# Reading the interface between a minibinder and an InsH domain protein

The target is a transposase InsH N-terminal domain-containing protein from Leucothrix, or possibly one domain of it. Its site combines nonpolar residues on several helices with neighbouring loops and charged side chains.

Target sequence: MRLDSNHQLYKLSKRVDWPYLESELSHFFKDNNGAQHRFMAGMVYLKDVSKMSSNEAIQQWGKCPYWRYLCGGSEAVETTEYPYSPQLLDVWTRSLEGEGYEVLINALIRLPSRALLETAH

Starting minibinder, 94 residues: MPPRVLLVRVRIEVRGRPYYVEVAQQGRGFVVTLRDADGRVLAEGRAESFFYVLDTITEVIAKVFPDPEVLEELKEKVEDIESAAHRKVLRSRN

The predicted pose of the binder on its target:
């Protein structure tokens, strides 16, 4: 089975400049315990945009192939075990608080057009 | 009932007239509202997660303006509205 290319997380995963994101976030992640920066950034983003606890986000990652794909997984659709200690997601979240979070947002989400920004109130 | 927290309010033009698209967060879900220039609600829709907000904006506009040419003309604006709301939801930290 293949992921649906119309799914918003598939589209996001394809348009993010992952090398750029990982370079910009590298000094915020002090202890990655072997995790790639894409995985850590993806999980922090998905937890926050979904307003989930870390435990809820981890369960959703295991169930949802689009969450795994954003985090650097293959296009496989099978349920997968979460590969890290659950407590590390809290650590990664705190590592980005403040300045790192702005870097994350700017690396993941394109800036709206200038015309929109001038008309948004 | 969780309160509505406005993320963005963006002016669009359809056939030379102004309308307003609002995206608000309510709990873990989102509400998209289309208003006329007088503030009257013309249509509203709910998305259960942010990953459905783009489609919900499109659907709400289509309820009032079903002409495919209107939706095509607004496509980039709708994507920009979603991007602006996306940034706001991440910055809200609620």
């Amino acid at each position: 089975m293949r992921l649906d290319s119309n799914h918003q997380l598939y589209k996001l995963s394809k348009r993010v400049d992952w090398p750029y994101l990982e370079s910009e976030l590298s000094h915020f992640f002090k202890d990655n315990n072997g995790a790639q920066h894409r995985f850590m950034a993806g999980m922090v983003y998905l937890k926050d945009v979904s307003k989930m606890s870390s435990n809820e986000a981890i369960q959703q990652w295991g169930k949802c192939p689009y969450w795994r794909y954003l985090c650097g997984g293959s296009e496989a659709v099978e349920t997968t075990e979460y590969p890290y200690s659950p407590q590390l997601l809290d650590v990664w979240t705190r590592s980005l608080e403040g300045e790192g979070y702005e870097v994350l947002i700017n690396a993941l989400i394109r800036l709206p057009s200038r015309a929109l920004l001038e008309t948004a109130h | 009932m969780p309160p509505r927290v406005l993320l963005v309010r963006v002016r669009i033009e359809v056939r030379g007239r102004p309308y307003y698209v609002e995206v608000a967060q309510q709990g873990r879900g989102f509400v998209v509202t289309l208003r006329d220039a007088d503030g009257r609600v013309l249509a509203e829709g709910r998305a259960e997660s942010f990953f459905y907000v783009l489609d919900t904006i499109t659907e709400v506009i289509a309820k009032v303006f079903p002409d495919p040419e209107v939706l095509e003309e607004l496509k980039e604006k709708v994507e920009d509205i979603e991007s602006a709301a996306h940034r706001k939801v991440l910055r809200s930290r609620n």

All structures and binding changes here are computed predictions, not measurements. Substitutions are always in the binder, and each variant is made from and compared with the working design, the best one so far.

## The second helix and its neighbours

Problem: Binder R28 bonds to the target's K51 backbone and E56, while binder D80 contacts target R110, P112, S113 and L116. Suppose R28D and D80E are introduced. What happens to binding?

Solution: Predicted binding decreases sharply, and no reliable pose emerges. D28 may repel target E56, and the longer E80 may fit its loop poorly.

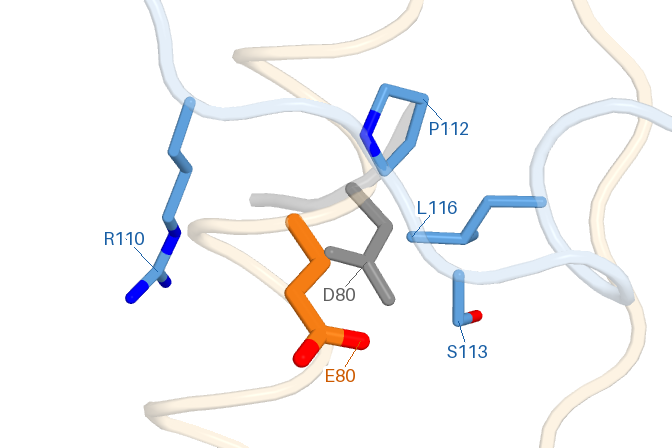
D80E is shown with the old side chain gray, the new one orange, and target R110, P112, S113 and L116 blue. Each close-up shows one of several predicted models, with close polar atoms joined by dashes; some don't hold up in repeat predictions, and the text doesn't count them.

Problem: Binder K77 rests on target L116, and the backbone of binder V89 hydrogen-bonds to target K51. Are K77S and V89K bad news for binding?

Solution: Yes, very bad news in the prediction, which cannot place the binder reliably. Serine may lose packing, and the new lysine may repel target K51.

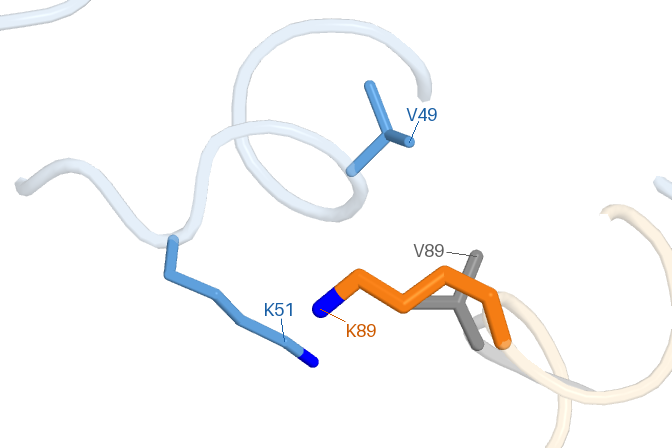
V89K is shown with target V49 and K51.

Problem: Binder F51 lies against target L9 and V49, and binder S83 grazes target I109, R110 and P112. Could F51W and S83A give a tighter hold?

Solution: Yes, a tighter hold is predicted, and this becomes the working design. W51 adds contacts with target Q8, L46 and W67 and a hydrogen bond to Y45, while binder A83 meets target R110. The larger ring probably fills more nonpolar surface and alanine suits a helix, but their contributions cannot be separated.

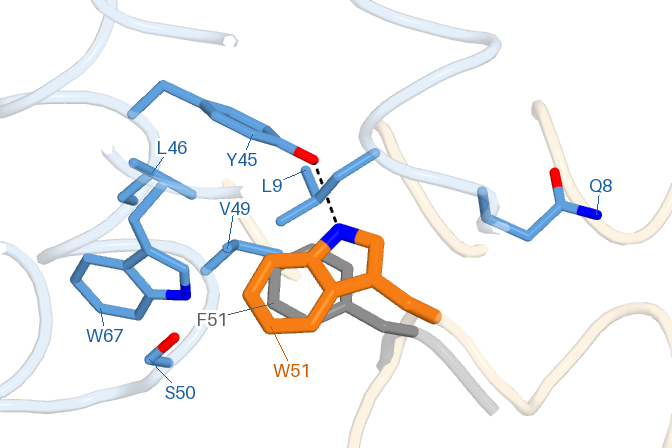
F51W is shown with target Q8, L9, Y45, L46, V49 and W67.

Problem: Binder R87 lies across target I105, I109 and L111, hydrogen-bonding to N106 and the I109 and R110 backbone. Binder R91 forms a salt bridge with target E102. What happens to affinity with R87Y and R91A?

Solution: Predicted affinity falls steeply. Y87 extends its packing to target P112 and L117, but those hydrogen bonds and the salt bridge disappear. Extra packing apparently cannot replace them.

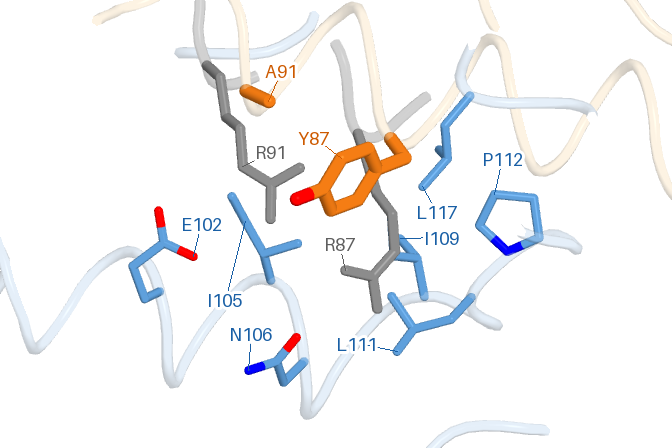
R87Y and R91A are shown with target E102, I105, N106, I109 and L111.

Problem: Binder E79 hydrogen-bonds through its backbone to target R110, and binder R91 pairs with target E102. If E79A and R91K are introduced, what happens to binding?

Solution: Modelled binding decreases. A79 keeps the backbone bond, but K91 rests on target I105 without the salt bridge. Arginine's reach may matter as well as its charge.

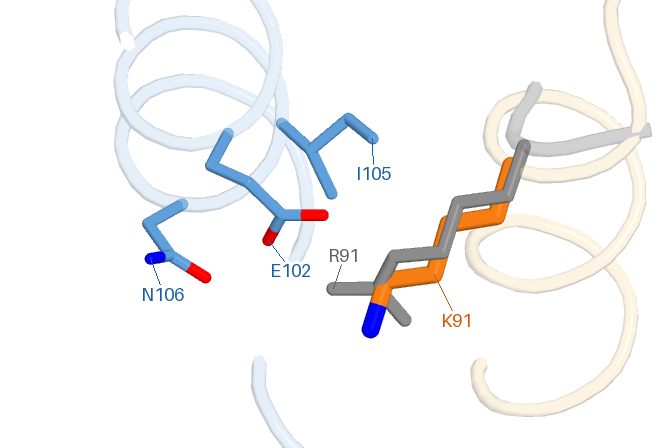
R91K is shown with target E102, I105 and N106.

## Beside the target's R110 loop

Problem: Binder E79 has its backbone bond to target R110, and binder A84 skims target P112 and L116. Do E79Y and A84Q spell bad news?

Solution: Yes, computed binding is far weaker. Y79 only brushes target L111, Q84 finds no lasting partner, and binder D80 loses its salt bridge to target R110. The added bulk may unsettle the fit against this loop.

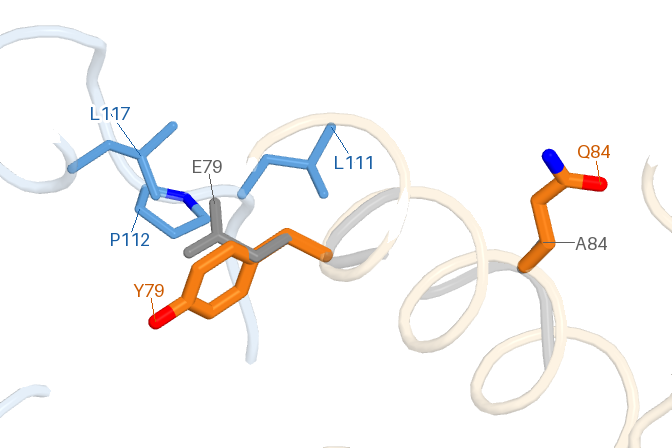
E79Y and A84Q are shown with target L111, P112 and L117, the old binder overlaid on the new pose.

Problem: Binder E79 bonds to target R110, and binder S92 hydrogen-bonds to target K51. Could E79W and S92E tighten the hold?

Solution: No, a much looser hold is expected. W79 lies against target R15 and R110, but binder E92 and Q25 both lose contact with target K51. Those losses may outweigh the new packing, or position 79 may tolerate large rings poorly.

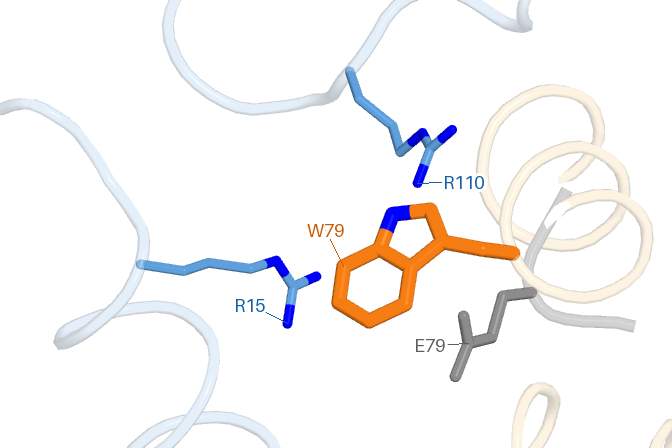
E79W is shown with target R15 and R110.

Problem: Binder E79 and R87 both bond to target R110, and R87 also bonds to target N106 and I109. How does affinity respond to E79P and R87Q?

Solution: Predicted affinity plunges, leaving no dependable pose. Proline may distort the helix, and glutamine lacks arginine's length and charge.

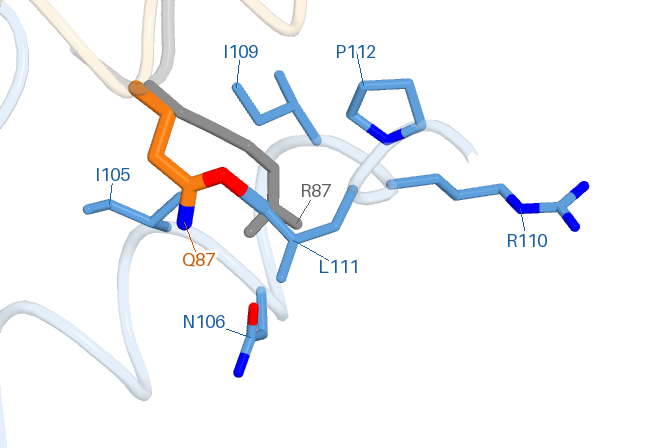
R87Q is shown with target I105, N106, I109, R110 and L111.

## The nonpolar patches

Problem: Binder V10 sits against target L116, while binder S49 has no regular partner. Suppose V10E and S49A are introduced. What happens to binding?

Solution: Predicted binding increases, and both substitutions enter the working design. E10 only grazes target L116, A49 still lacks a partner, and binder W51 loses its packing on target V49. The contacts do not explain the gain.

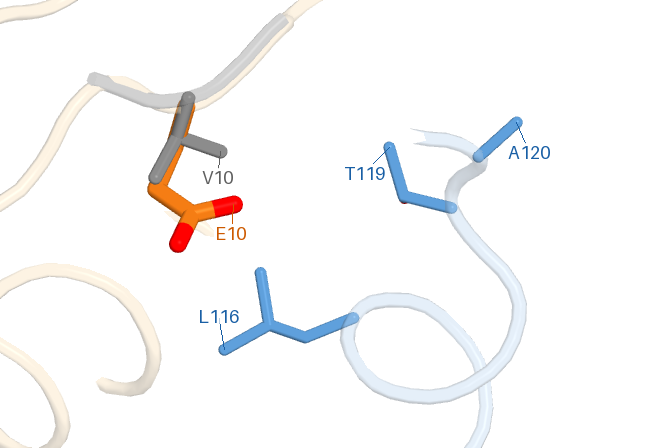
V10E is shown with target L116, T119 and A120.

Problem: Binder H86 hydrogen-bonds to target Y45 and touches I109. Binder R93 pairs with target D48 and touches Y101. Are H86Y and R93P bad news?

Solution: Yes, very bad news for modelled binding. Y86 gains contacts, including a hydrogen bond to target D48, but P93 loses the salt bridge. The pose shifts, and binder R28 loses its bonds to target K51 and E56. Either the larger ring or a proline in the helix could cause the shift.

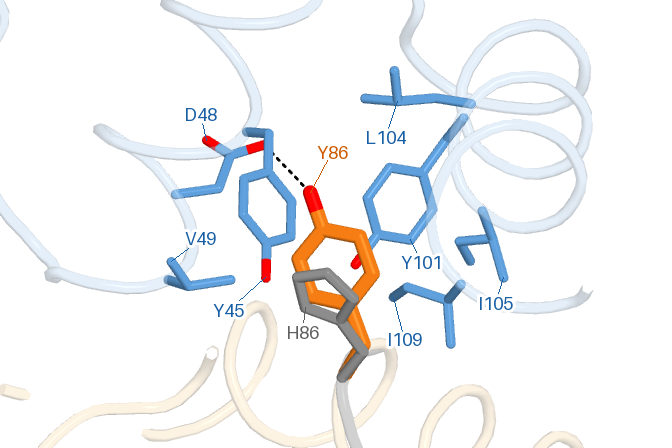
H86Y is shown with target Y45, D48, V49 and Y101, the old binder overlaid on the new pose.

Problem: Binder W51 now contacts target H7, Q8, L9 and W67, and binder R87 bonds to target N106 and the I109 backbone. Could W51F and R87W strengthen the hold?

Solution: No, the predicted hold is far looser. F51 meets target L9, L46 and V49 but misses W67, and binder W87 packs without hydrogen bonds. Binder D80 also loses its bonds to target S113. Both substitutions plausibly contribute.

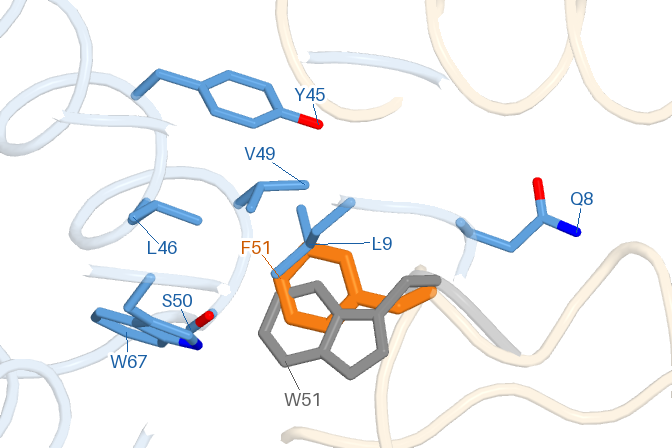
W51F is shown with target Q8, L9, L46, V49 and W67.

Problem: Binder W51 covers the target's L9 and W67 patch, and binder D80 bonds to target R110 and S113. What happens to affinity with W51L and D80L?

Solution: Computed affinity falls greatly, and the binder's placement is uncertain. Leucine is smaller than tryptophan and cannot make aspartate's polar bonds, so both sites probably suffer.

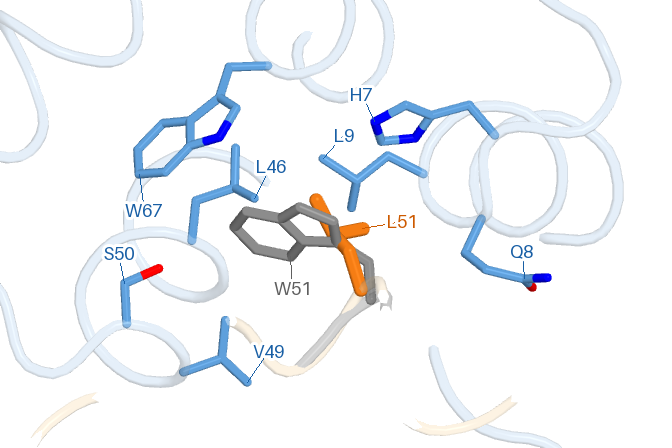
W51L is shown with target H7, Q8, L9 and W67, the variant overlaid on the earlier pose.

## Around target K51 and the central helices

Problem: Binder G27 brushes target K51, and binder R87 bonds to target N106 and I109. If G27F and R87W are introduced, what happens to binding?

Solution: Predicted binding decreases sharply. F27 still only brushes target K51. W87 reaches target P112 and L117 but makes no hydrogen bonds, and binder D80 again loses its bonds to target S113. A ring seems a poor replacement for this arginine.

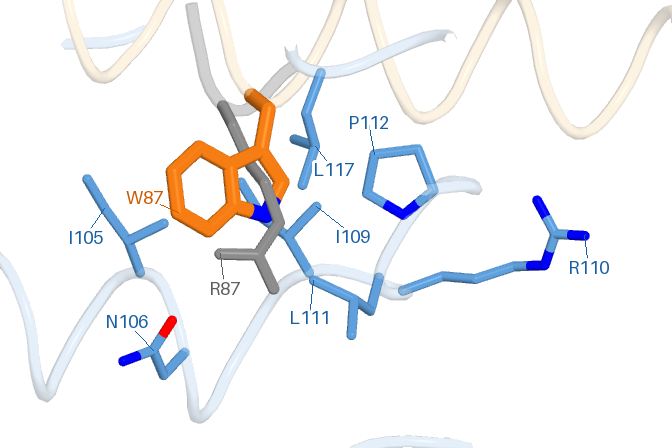
R87W is shown with target I105, N106, I109, L111, P112 and L117.

Problem: Binder R28 bonds to target K51 and E56, while binder K77 now skims target A115 and L116. Would R28D and K77Y be bad news?

Solution: Yes, much weaker binding is expected. Neither new residue keeps a stable contact. Reversing the charge near target E56 is a likely cause, although R28D is not tested alone.

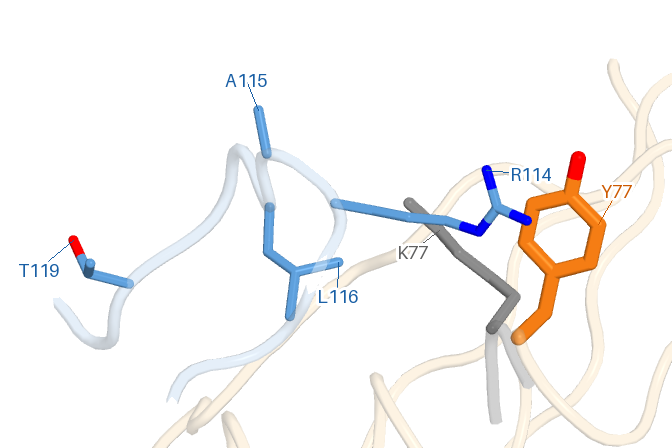
K77Y is shown with target R114, A115, L116 and T119.

Problem: Binder R11 has no regular target partner, whereas binder L90 nestles among target Y45, D48, V49, Y101 and I105. Could R11Q and L90R give a tighter hold?

Solution: No, the modelled hold is far looser, with no trustworthy pose. A long, charged arginine probably fits badly into this largely nonpolar pocket, though R11Q may also contribute.

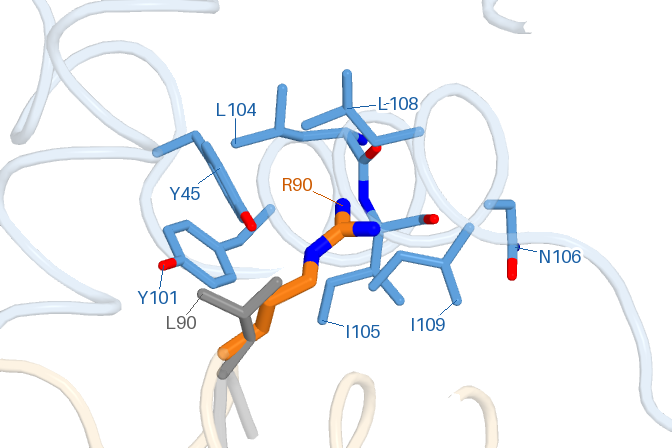
L90R is shown with target Y45, Y101, I105 and I109, the variant overlaid on the earlier pose.

## The strands and the rim

Problem: Binder E10 lightly touches target L116, as binder Q25 does target V49 and K51. What happens to affinity with E10V and Q25E?

Solution: Predicted affinity rises, and this becomes the working design. V10 lies against target L116 and A120, and E25 grazes target K51, where opposite charges may help. Valine suits its nonpolar neighbours, but an earlier variant improves while removing it, so the credit remains uncertain.

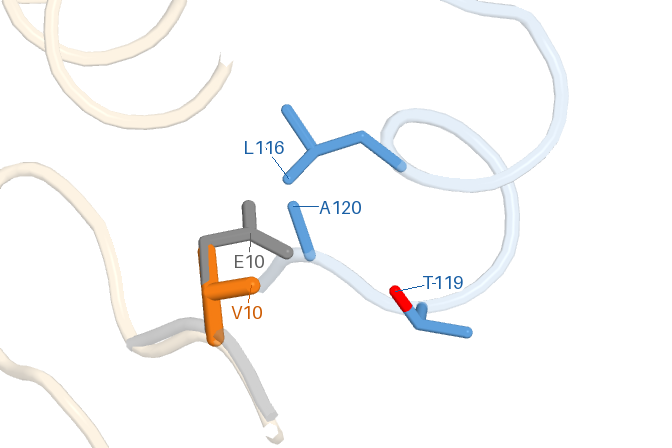
E10V is shown with target L116, T119 and A120.

Problem: Binder L54 just reaches target Q8, and binder V89 just reaches target V49. Suppose L54M and V89S are introduced. What happens to binding?

Solution: Computed binding decreases greatly. M54 presses against target Q8, but S89 has no lasting contact and binder W51 loses target L46. Methionine may disturb the nearby tryptophan, or serine may remove useful nonpolar surface.

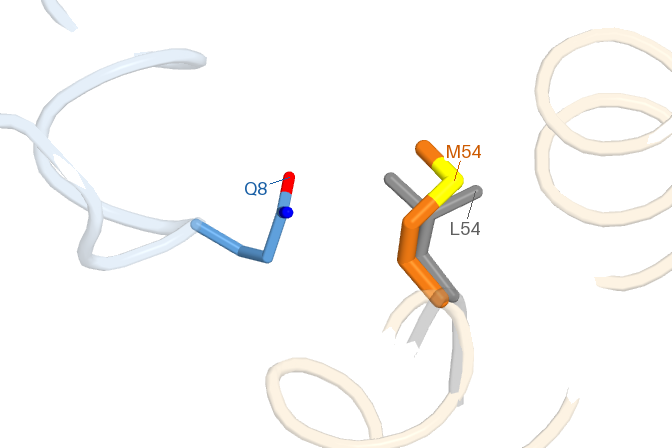
L54M is shown with target Q8.

Problem: Binder R9 shares a backbone hydrogen bond with target H121. Binder R93 touches target D48 and K51 and bonds to the D48 backbone. Are R9S and R93Y bad news?

Solution: Yes, predicted binding weakens. S9 keeps the backbone bond and Y93 keeps the packing, but the hydrogen bond to target D48 disappears, as does one from binder N94 to target G98. These losses may explain the decline.

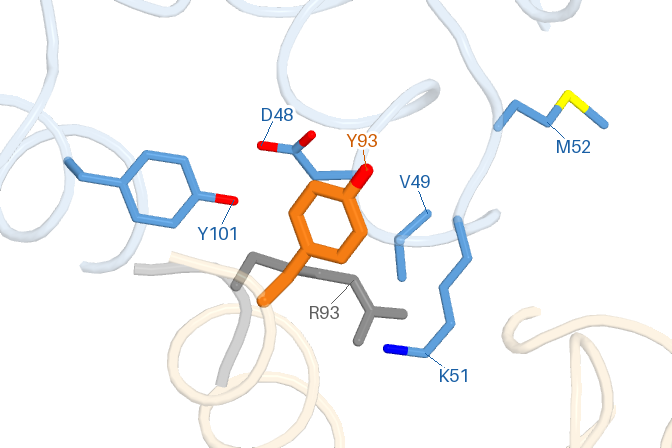
R93Y is shown with target D48, V49, K51, M52 and Y101.

## The whole interface

The best design comes from the E10V and Q25E variant. It differs from the start by Q25E, S49A, F51W and S83A, and is predicted to bind far better, with a confidently modelled interface.

Final sequence: MPPRVLLVRVRIEVRGRPYYVEVAEQGRGFVVTLRDADGRVLAEGRAEAFWYVLDTITEVIAKVFPDPEVLEELKEKVEDIEAAAHRKVLRSRN

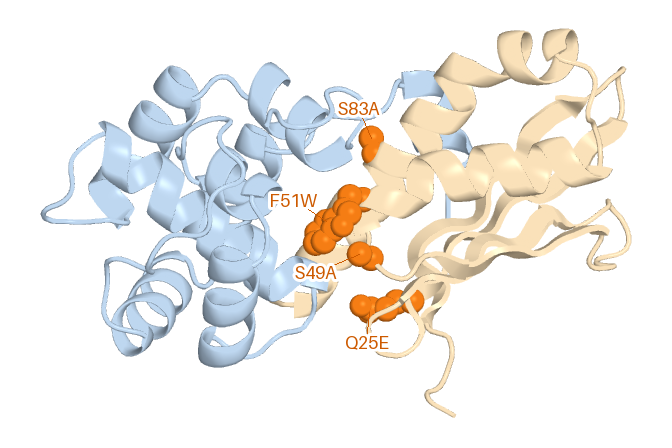
The final complex shows the target in pale blue and the binder in pale orange, with side chains that differ from the start as orange spheres.

Because substitutions come in pairs, preferences at single positions are inferences. Along the binder's second helix, the predictions favor aspartate at 80 for target R110 and S113, histidine at 86 for target Y45, and leucine at 90 for the nonpolar pocket. They favor arginine at 87, where it both packs and hydrogen-bonds around target N106 and I109, and at 91 and 93 for target E102 and D48.

Elsewhere, they favor tryptophan at binder position 51 for target L9 and W67, and arginine at 28 for target E56. Alanines at 49 and 83 and glutamate at 25 accompany predicted gains, while position 10 accepts valine or glutamate.

The predictions argue against a negative charge at binder position 28, a positive charge at 90, smaller side chains at 51, polar replacements at 89, aromatic rings at 79 or 87, and proline in the second helix. On this target, they generally disfavor added packing that costs existing hydrogen bonds and salt bridges.